Minibinder variants against a hemerythrin domain-containing protein

The target was a hemerythrin domain-containing protein from a candidate division NC10 bacterium.

Target sequence: MKATDIIITDHNIIRKALLSLDRALLMRPPHWTVVARNVANYLDVELREYLNSEEVWLFQPLAKTGADAAGVVAELEREHRDLEARLAEFKALTRQPIGDATAELVRQRGLALVKEFLHHMFLEEELGFTLAEQRLGSAHLERVAEHILLLREAEKGLEEPAAID

Starting binder sequence: MDDESLREFLEFFRDFFRDLFEPAKEFSDGDGSDDGNFFDKMYELLKEMDEGYDDPDNEENLDKIFEIIDQFFQFFFRIRR

Computed backbone of the complex, before any changes:
């Protein structure tokens, strides 16, 4: 299993959350506000670890392989900063009381966020991951995958208190 | 009310829930923990809502659907730390 395979699996989960939000924003208040608040919080919790892992383990090594790869990485990392800022604004907006003006703004910002996030993941898959597989190779990406999985297990906390350790 | 949007939402949300919790469910099933029973309960509730048994104009039923979705997220945030 390569690191790019793990990240694509994460993308598929995030995509389903985003599509759920997209459809919920077409419903009337207050039903979609539950989804908007929870999806915003889900993305906020998951996105920081996801983007940092991608940048540290995939993008930084990729950028060292040549000026063209460095250019692709710089653009994708700029998009990460934009998504983080937009998500923070959206999350803050979803924590406000529901009103007619707030409801419409939340809907407009949520739909824009979904569109930009989906487009970003498409560019990562078509440009960034393709280039990473070509330039870093399978053995490197498999070692990175093992490290990512170990970090995720450590962050979930302890497996068993009854373990010999 | 857009019935098509509600149905599509429930389909995407069920798939999201399945993908998010499938590894945790497999881990939990073997020891009979409450986590495995919770996942089965949530799957059944989401499946019933997706199959369209309820009148989409019934506000109390819709409120219940979204309370269950909120409970799902609160459970996820509790275990995700």
């Amino acid at each position: 299993m390569k690191a790019t395979d793990i990240i694509i699996t994460d993308h598929n989960i995030i995509r389903k959350a985003l599509l759920s939000l997209d459809r919920a924003l077409l419903m009337r208040p207050p039903h979609w506000t539950v989804v908007a608040r929870n999806v915003a919080n889900y993305l906020d919790v998951e996105l920081r670890e996801y983007l940092n892992s991608e940048e540290v383990w995939l993008f930084q090594p990729l950028a060292k392989t040549g000026a063209d790869a460095a250019g692709v990485v710089a653009e994708l990392e700029r998009e990460h900063r934009d998504l983080e800022a937009r998500l923070a604004e959206f999350k803050a907006l979803t924590r406000q009381p529901i009103g007619d003006a707030t409801a419409e703004l939340v809907r407009q910002r949520g739909l824009a966020l979904v569109k930009e996030f989906l487009h970003h993941m498409f560019l990562e898959e078509e440009l960034g991951f393709t280039l990473a597989e070509q330039r870093l190779g399978s053995a490197h990406l498999e070692r990175v995958a093992e490290h990512i999985l170990l970090l995720r297990e450590a962050e979930k906390g302890l497996e068993e208190p009854a373990a010999i350790d | 009310m857009d019935d098509e949007s509600l149905r599509e939402f429930l389909e995407f949300f069920r798939d999201f829930f399945r993908d998010l919790f499938e590894p945790a469910k497999e881990f939990s099933d073997g020891d009979g923990s409450d986590d495995g029973n919770f996942f089965d309960k949530m799957y059944e509730l989401l499946k019933e809502m997706d199959e369209g048994y309820d009148d989409p104009d019934n506000e109390e039923n819709l409120d219940k659907i979204f309370e269950i979705i909120d409970q799902f997220f609160q459970f996820f945030f509790r275990i995700r730390r």

All structures, and every judgment of whether a substitution strengthened, weakened or maintained binding, were computed rather than measured.

1. M1S+R18K+G36E was computed to be neutral, and the starting design remained the incumbent. Binder Met1 had only grazed target Arg28 and His31, and Ser1 made no lasting contact. Binder positions 18 and 36 did not engage the target before or after.

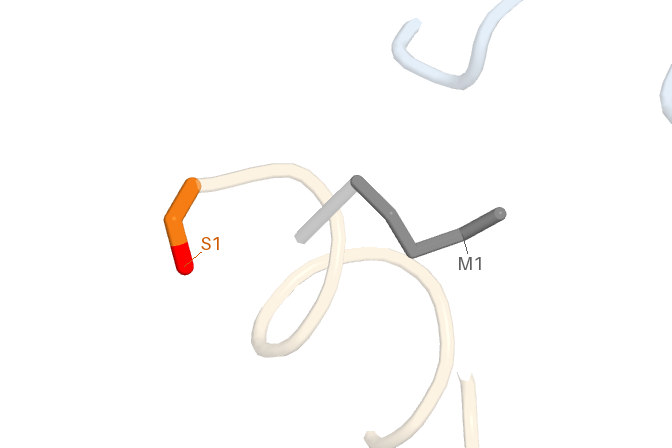
M1S, with the old binder overlaid on the new pose, the old side chain gray and the new one orange; target residues, blue in other close-ups, are too distant to appear. The close-ups each come from a single predicted structure, whose polar contacts are dashed; a bond that most other predictions lack is treated as absent in the text.

2. E8D+F73Y was computed to be unfavorable. The shorter binder Asp8 lost the salt bridge that Glu8 had made with target Arg23. Binder Tyr73 kept its contact with target Asn38, added Val35 and Val39, and hydrogen-bonded to Ser20. However, the binder shifted and its first helix lost contacts with target Ser20 and Lys16. Either substitution could have been responsible.

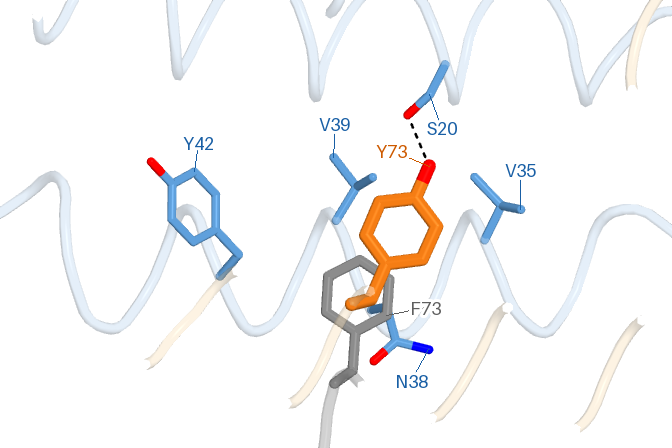
F73Y among target Ser20, Val35, Asn38, Val39 and Tyr42.

3. G32N+D34S+F76Y, computed to be favorable, became the incumbent. Binder Tyr76 still rested against target Tyr42, and its added hydroxyl allowed a hydrogen bond to target Glu46. This was the likeliest source of the gain, since neither loop substitution contacted the target, though it was not tested alone.

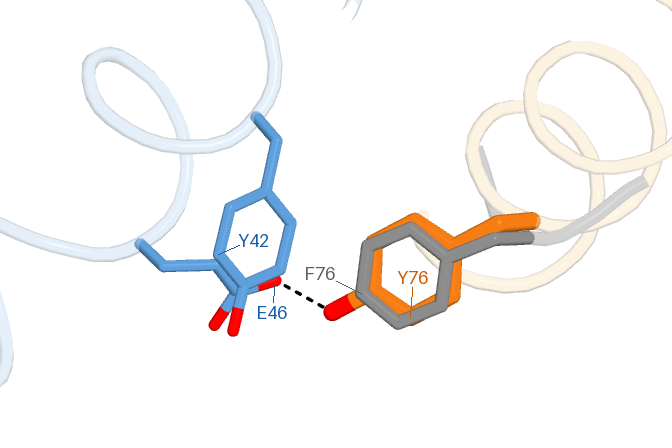
F76Y beside target Tyr42 and Glu46.

4. S5W+F16M+F66W+R81W was computed to be strongly unfavorable, and no reliable complex emerged. Binder Phe16 had lain against target Ile13, Lys16, Ala17 and Tyr42, and binder Phe66 against target Met27, His31 and Val35. Removing one ring and enlarging the other may have disrupted both patches.

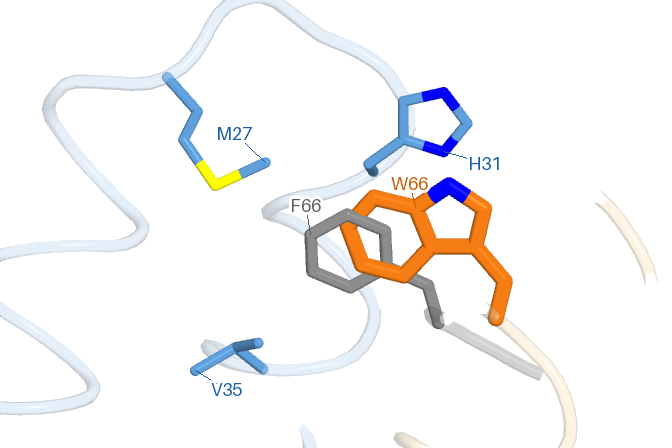
F66W with target Met27, His31 and Val35.

5. D3E+F27I+F38Y had a neutral computed effect and was not kept. None of these binder positions held a persistent target contact. Elsewhere, binder Phe77 lost touch with target Asn38 at no apparent cost.

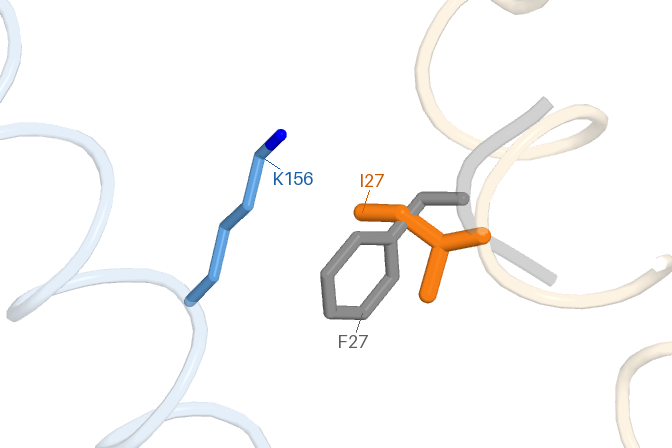
F27I near target Lys156.

6. For L6R+D57E+F77Y, the computed outcome was unfavorable. Binder Arg6 still met target Met27, but brought a charge to a nonpolar contact. Binder Tyr77 stayed against target Asn41 while trading packing with Asn38 and Tyr42 for Val45 and a hydrogen bond to the Tyr42 backbone. Either change might have weakened hydrophobic packing.

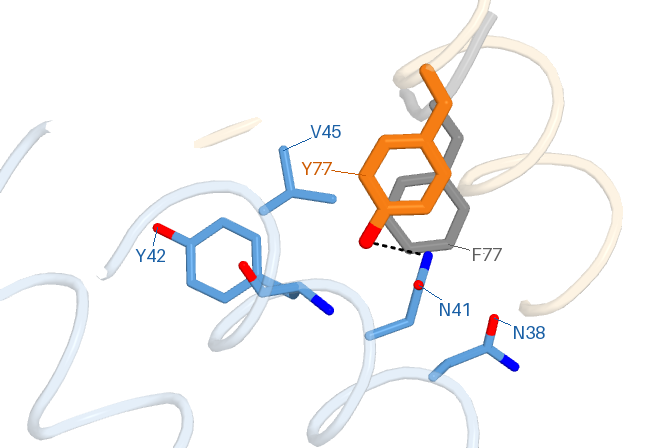
F77Y among target Asn38, Asn41, Tyr42 and Val45.

7. E44D+D50Q was computed to be neutral, leaving the incumbent in place. Both positions lay on the binder's second helix, and neither the old nor the new side chains engaged the target.

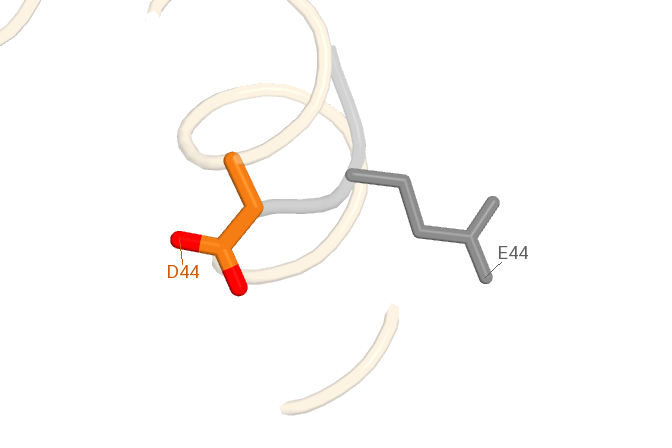
E44D, with the old binder overlaid on the new pose and no target residue near enough to draw.

8. L62F+F66H was computed to be strongly unfavorable. Binder Phe62 added target Met27 to its contact with His31. Binder His66 hydrogen-bonded to the backbone of target His31 and reached Val34, but gave up Met27 and Val35. Binder Asp63 also lost its hydrogen bond to target His31. The smaller, more polar ring at position 66 probably suited this hydrophobic patch poorly, although Phe62 may have contributed.

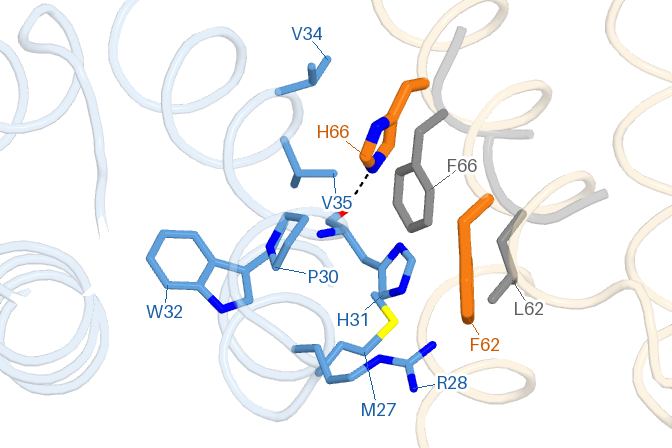
F66H and L62F with nearby target residues, including Met27, His31, Val34 and Val35.

9. The computed effect of D19E+R80H was unfavorable. Binder Glu19 preserved the salt bridge to target Lys16, whereas binder His80 lost the bridges to target Glu46 and Glu49 and merely brushed Val45. Histidine, shorter than arginine and mostly uncharged, seemed the likelier cause.

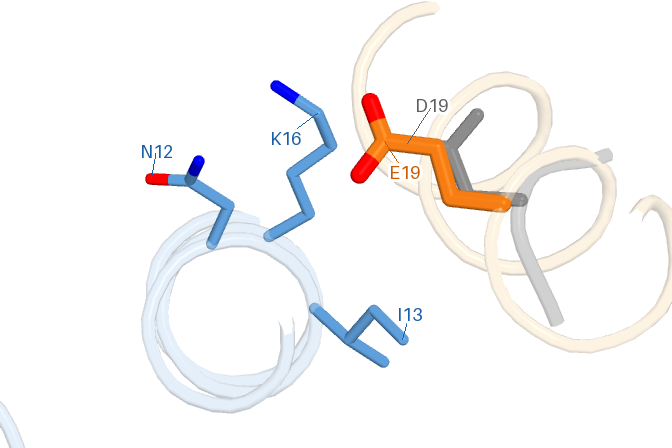
D19E beside target Asn12, Ile13 and Lys16.

10. S34E+P56H+Q74P was computed to be strongly unfavorable, with no dependable placement of the binder. The replaced residues had made at most glancing contacts. Pro74 plausibly distorted the binder's third helix, because proline lacks the amide hydrogen needed for helical hydrogen bonding, but its effect was not isolated.

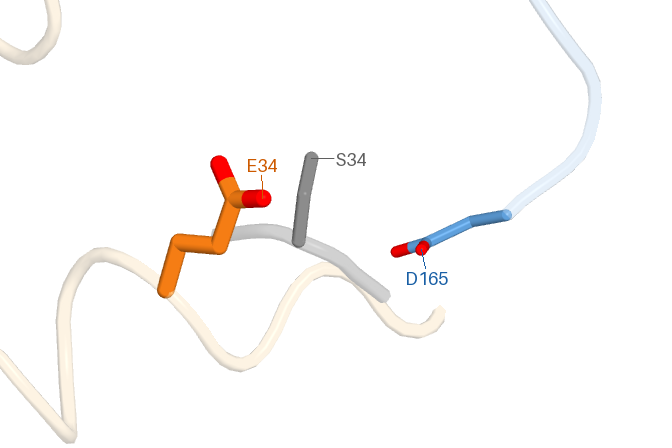
S34E near target Asp165, with the variant overlaid on the earlier design's pose.

11. M1L+F12Y+S34A+D63K, computed to be neutral, was not carried forward. Binder Tyr12 covered target Leu19, Ser20 and Arg23 as phenylalanine had. Binder Lys63 lost the hydrogen bond to target His31, suggesting that this bond was dispensable or was offset, perhaps by a new contact between binder Phe66 and target Val34.

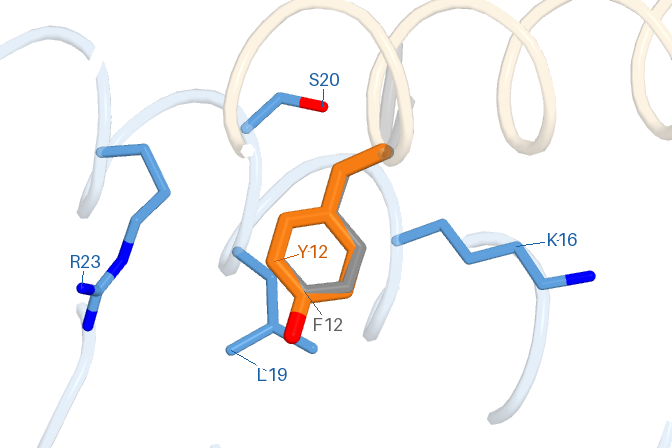
F12Y with target Lys16, Leu19, Ser20 and Arg23.

12. F12M+D35G+D70N+F73M was computed to be unfavorable. Binder Met12, Asn70 and Met73 all retained their predecessors' target partners, so the contacts did not explain the result. Exchanging two rigid rings for flexible chains, or placing glycine in the second helix, may have carried a cost.

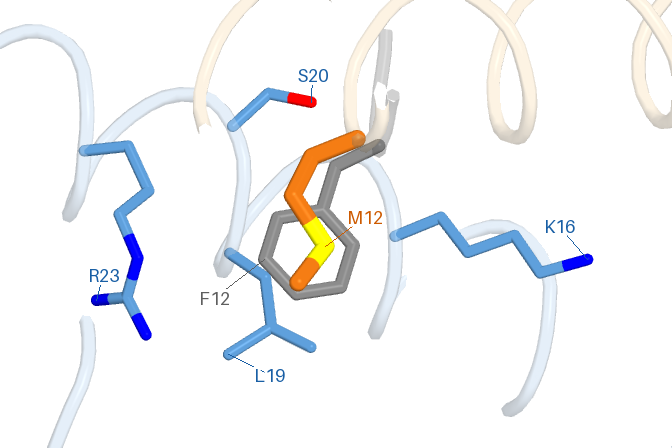
F12M with target Lys16, Leu19, Ser20 and Arg23.

13. F13M+P23I was computed to be favorable and replaced the incumbent. Binder Met13 kept the backbone hydrogen bond to target Ser20 but no longer packed against it, binder Ile23 just reached target Ile13, and the binder shifted. These contacts offered no clear explanation. Removing a proline from the first helix may have steadied it.

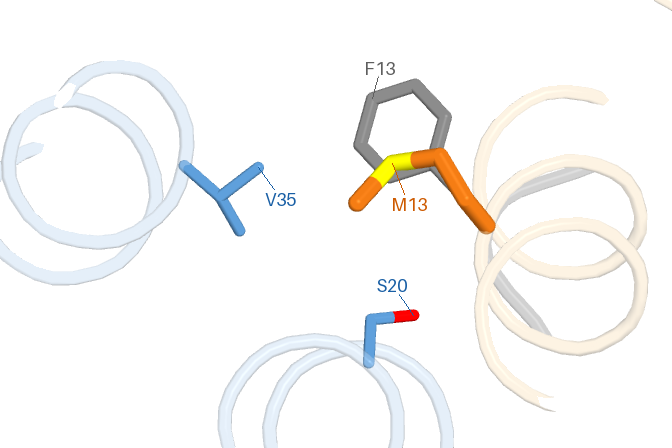
F13M near target Ser20 and Val35.

14. For F12S+E26K, the computed outcome was neutral, and the incumbent stood. Binder Ser12 lost target Arg23 but kept Leu19 and hydrogen-bonded to Ser20, so a ring appeared optional here. Binder Lys26 replaced a salt bridge to target Lys156 with a backbone hydrogen bond. A bridge gained between binder Arg80 and target Glu49 may have offset some losses.

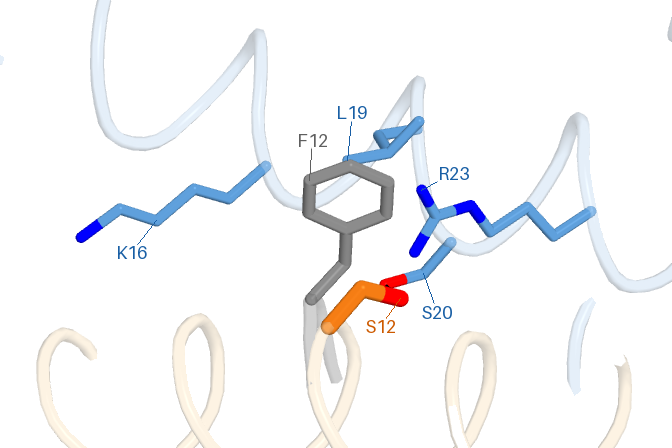
F12S with target Lys16, Leu19, Ser20 and Arg23.

15. S5E+F12D+F16K+Y53F was computed to be strongly unfavorable and gave no credible bound arrangement. Two binder phenylalanines at the interface became charged. Binder Lys16 probably fitted poorly among target Ile13, Ala17 and Tyr42, next to the target's own Lys16, while burying binder Asp12 against target Leu19 could have added a penalty.

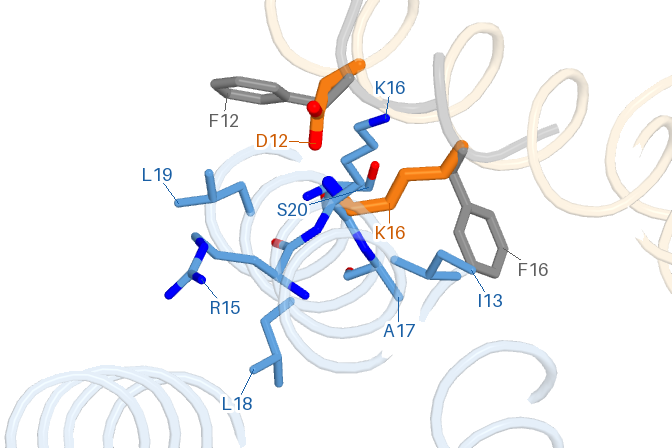
F16K and F12D near target Ile13, Lys16, Ala17, Leu19 and Ser20, with the variant overlaid on the earlier design's pose.

16. M1D+D15R+F27I+P56L was computed to be favorable and became the incumbent. Binder Arg15 lay against target Lys16 as aspartate had, binder Ile27 touched target Lys156 less than phenylalanine had, and binder positions 1 and 56 made no lasting contact. The contacts left the gain unexplained.

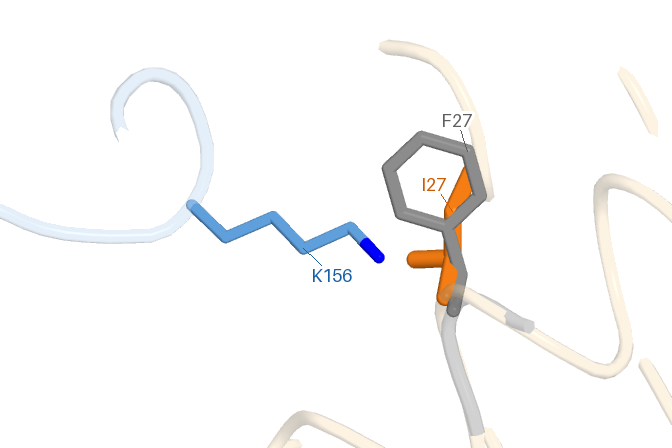
F27I beside target Lys156.

17. S5A+D19G+D70Q had a strongly unfavorable computed effect, and the complex could not be modelled reliably. Binder Asp19 had touched target Ile13 and paired with Lys16, while binder Asp70 had touched target Val34 and hydrogen-bonded to Asn38. Glycine removed the charge at position 19 and may have loosened the helix, and the longer Gln70 may have fitted poorly.

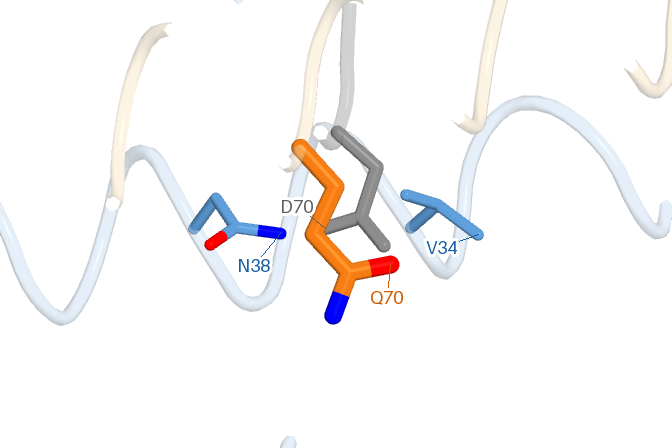
D70Q with target Val34 and Asn38.

18. E8D+M13S+D19L+F73L was computed to be strongly unfavorable, leaving the binder's position uncertain. The substitutions shortened the acid paired with target Arg23, removed the one paired with target Lys16, shrank binder Met13 and took away the ring against target Asn38. Several losses probably accumulated.

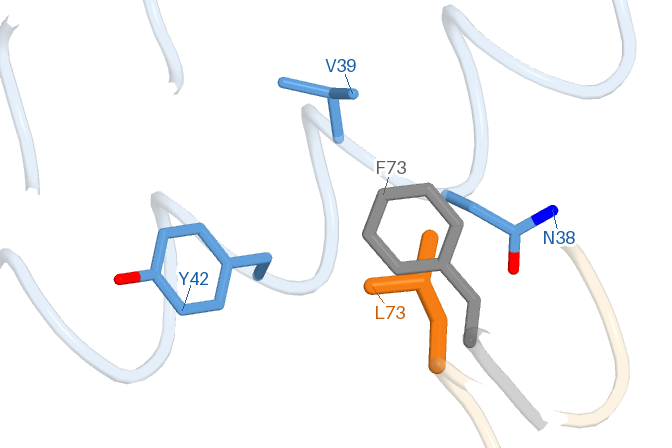
F73L beside target Asn38, Val39 and Tyr42.

Variant 16 was the best design overall. It carried G32N+D34S+F76Y, F13M+P23I and M1D+D15R+F27I+P56L, had a confidently predicted interface, and was computed to be far more favorable than the start.

Final binder sequence: DDDESLREFLEFMRRFFRDLFEIAKEISDGDNSSDGNFFDKMYELLKEMDEGYDDLDNEENLDKIFEIIDQFFQFYFRIRR

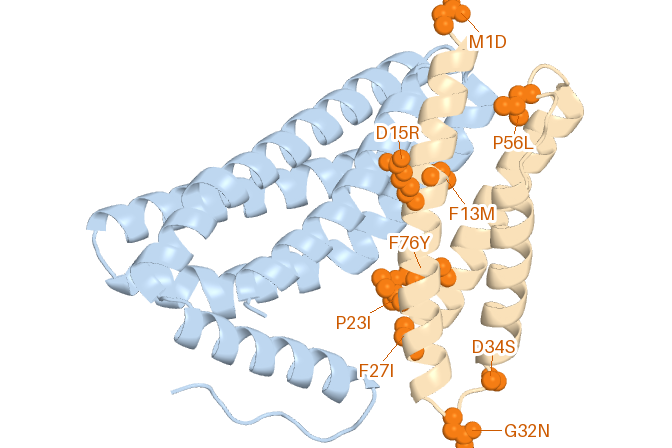
The whole final complex, with the target pale blue, the binder pale orange and side chains that differ from the start as orange spheres.

The predictions favored a hydrophobic face built from the binder's first and third helices. Binder Phe16 covered target Ile13, Lys16, Ala17 and Tyr42, while binder Leu6, Phe9 and Phe66 gathered around target Met27, with both rings also reaching Val35. Binder Phe73 lay against target Asn38, and binder Leu20, Tyr76 and Phe77 against target Tyr42. Tyrosine appeared useful at position 76, where it added a hydrogen bond and preserved packing, but variants placing it at 73 or 77 rearranged contacts and were unfavorable.

Around this face, the predictions favored complementary charges: binder Glu8 for target Arg23, binder Asp19 for target Lys16, and binder Arg80 for target Glu46. Binder Asp70 supplied a hydrogen bond to target Asn38. Binder position 12 was more forgiving, accepting tyrosine or serine in neutral variants.

Every variant combined substitutions, so these individual preferences remained inferences. The predictions argued against shortening or removing the side chains in those three salt bridges, introducing charge at binder positions 6, 12 or 16, replacing the phenylalanines at 16, 66, 73 or 77, and putting proline or glycine within the contacting helices.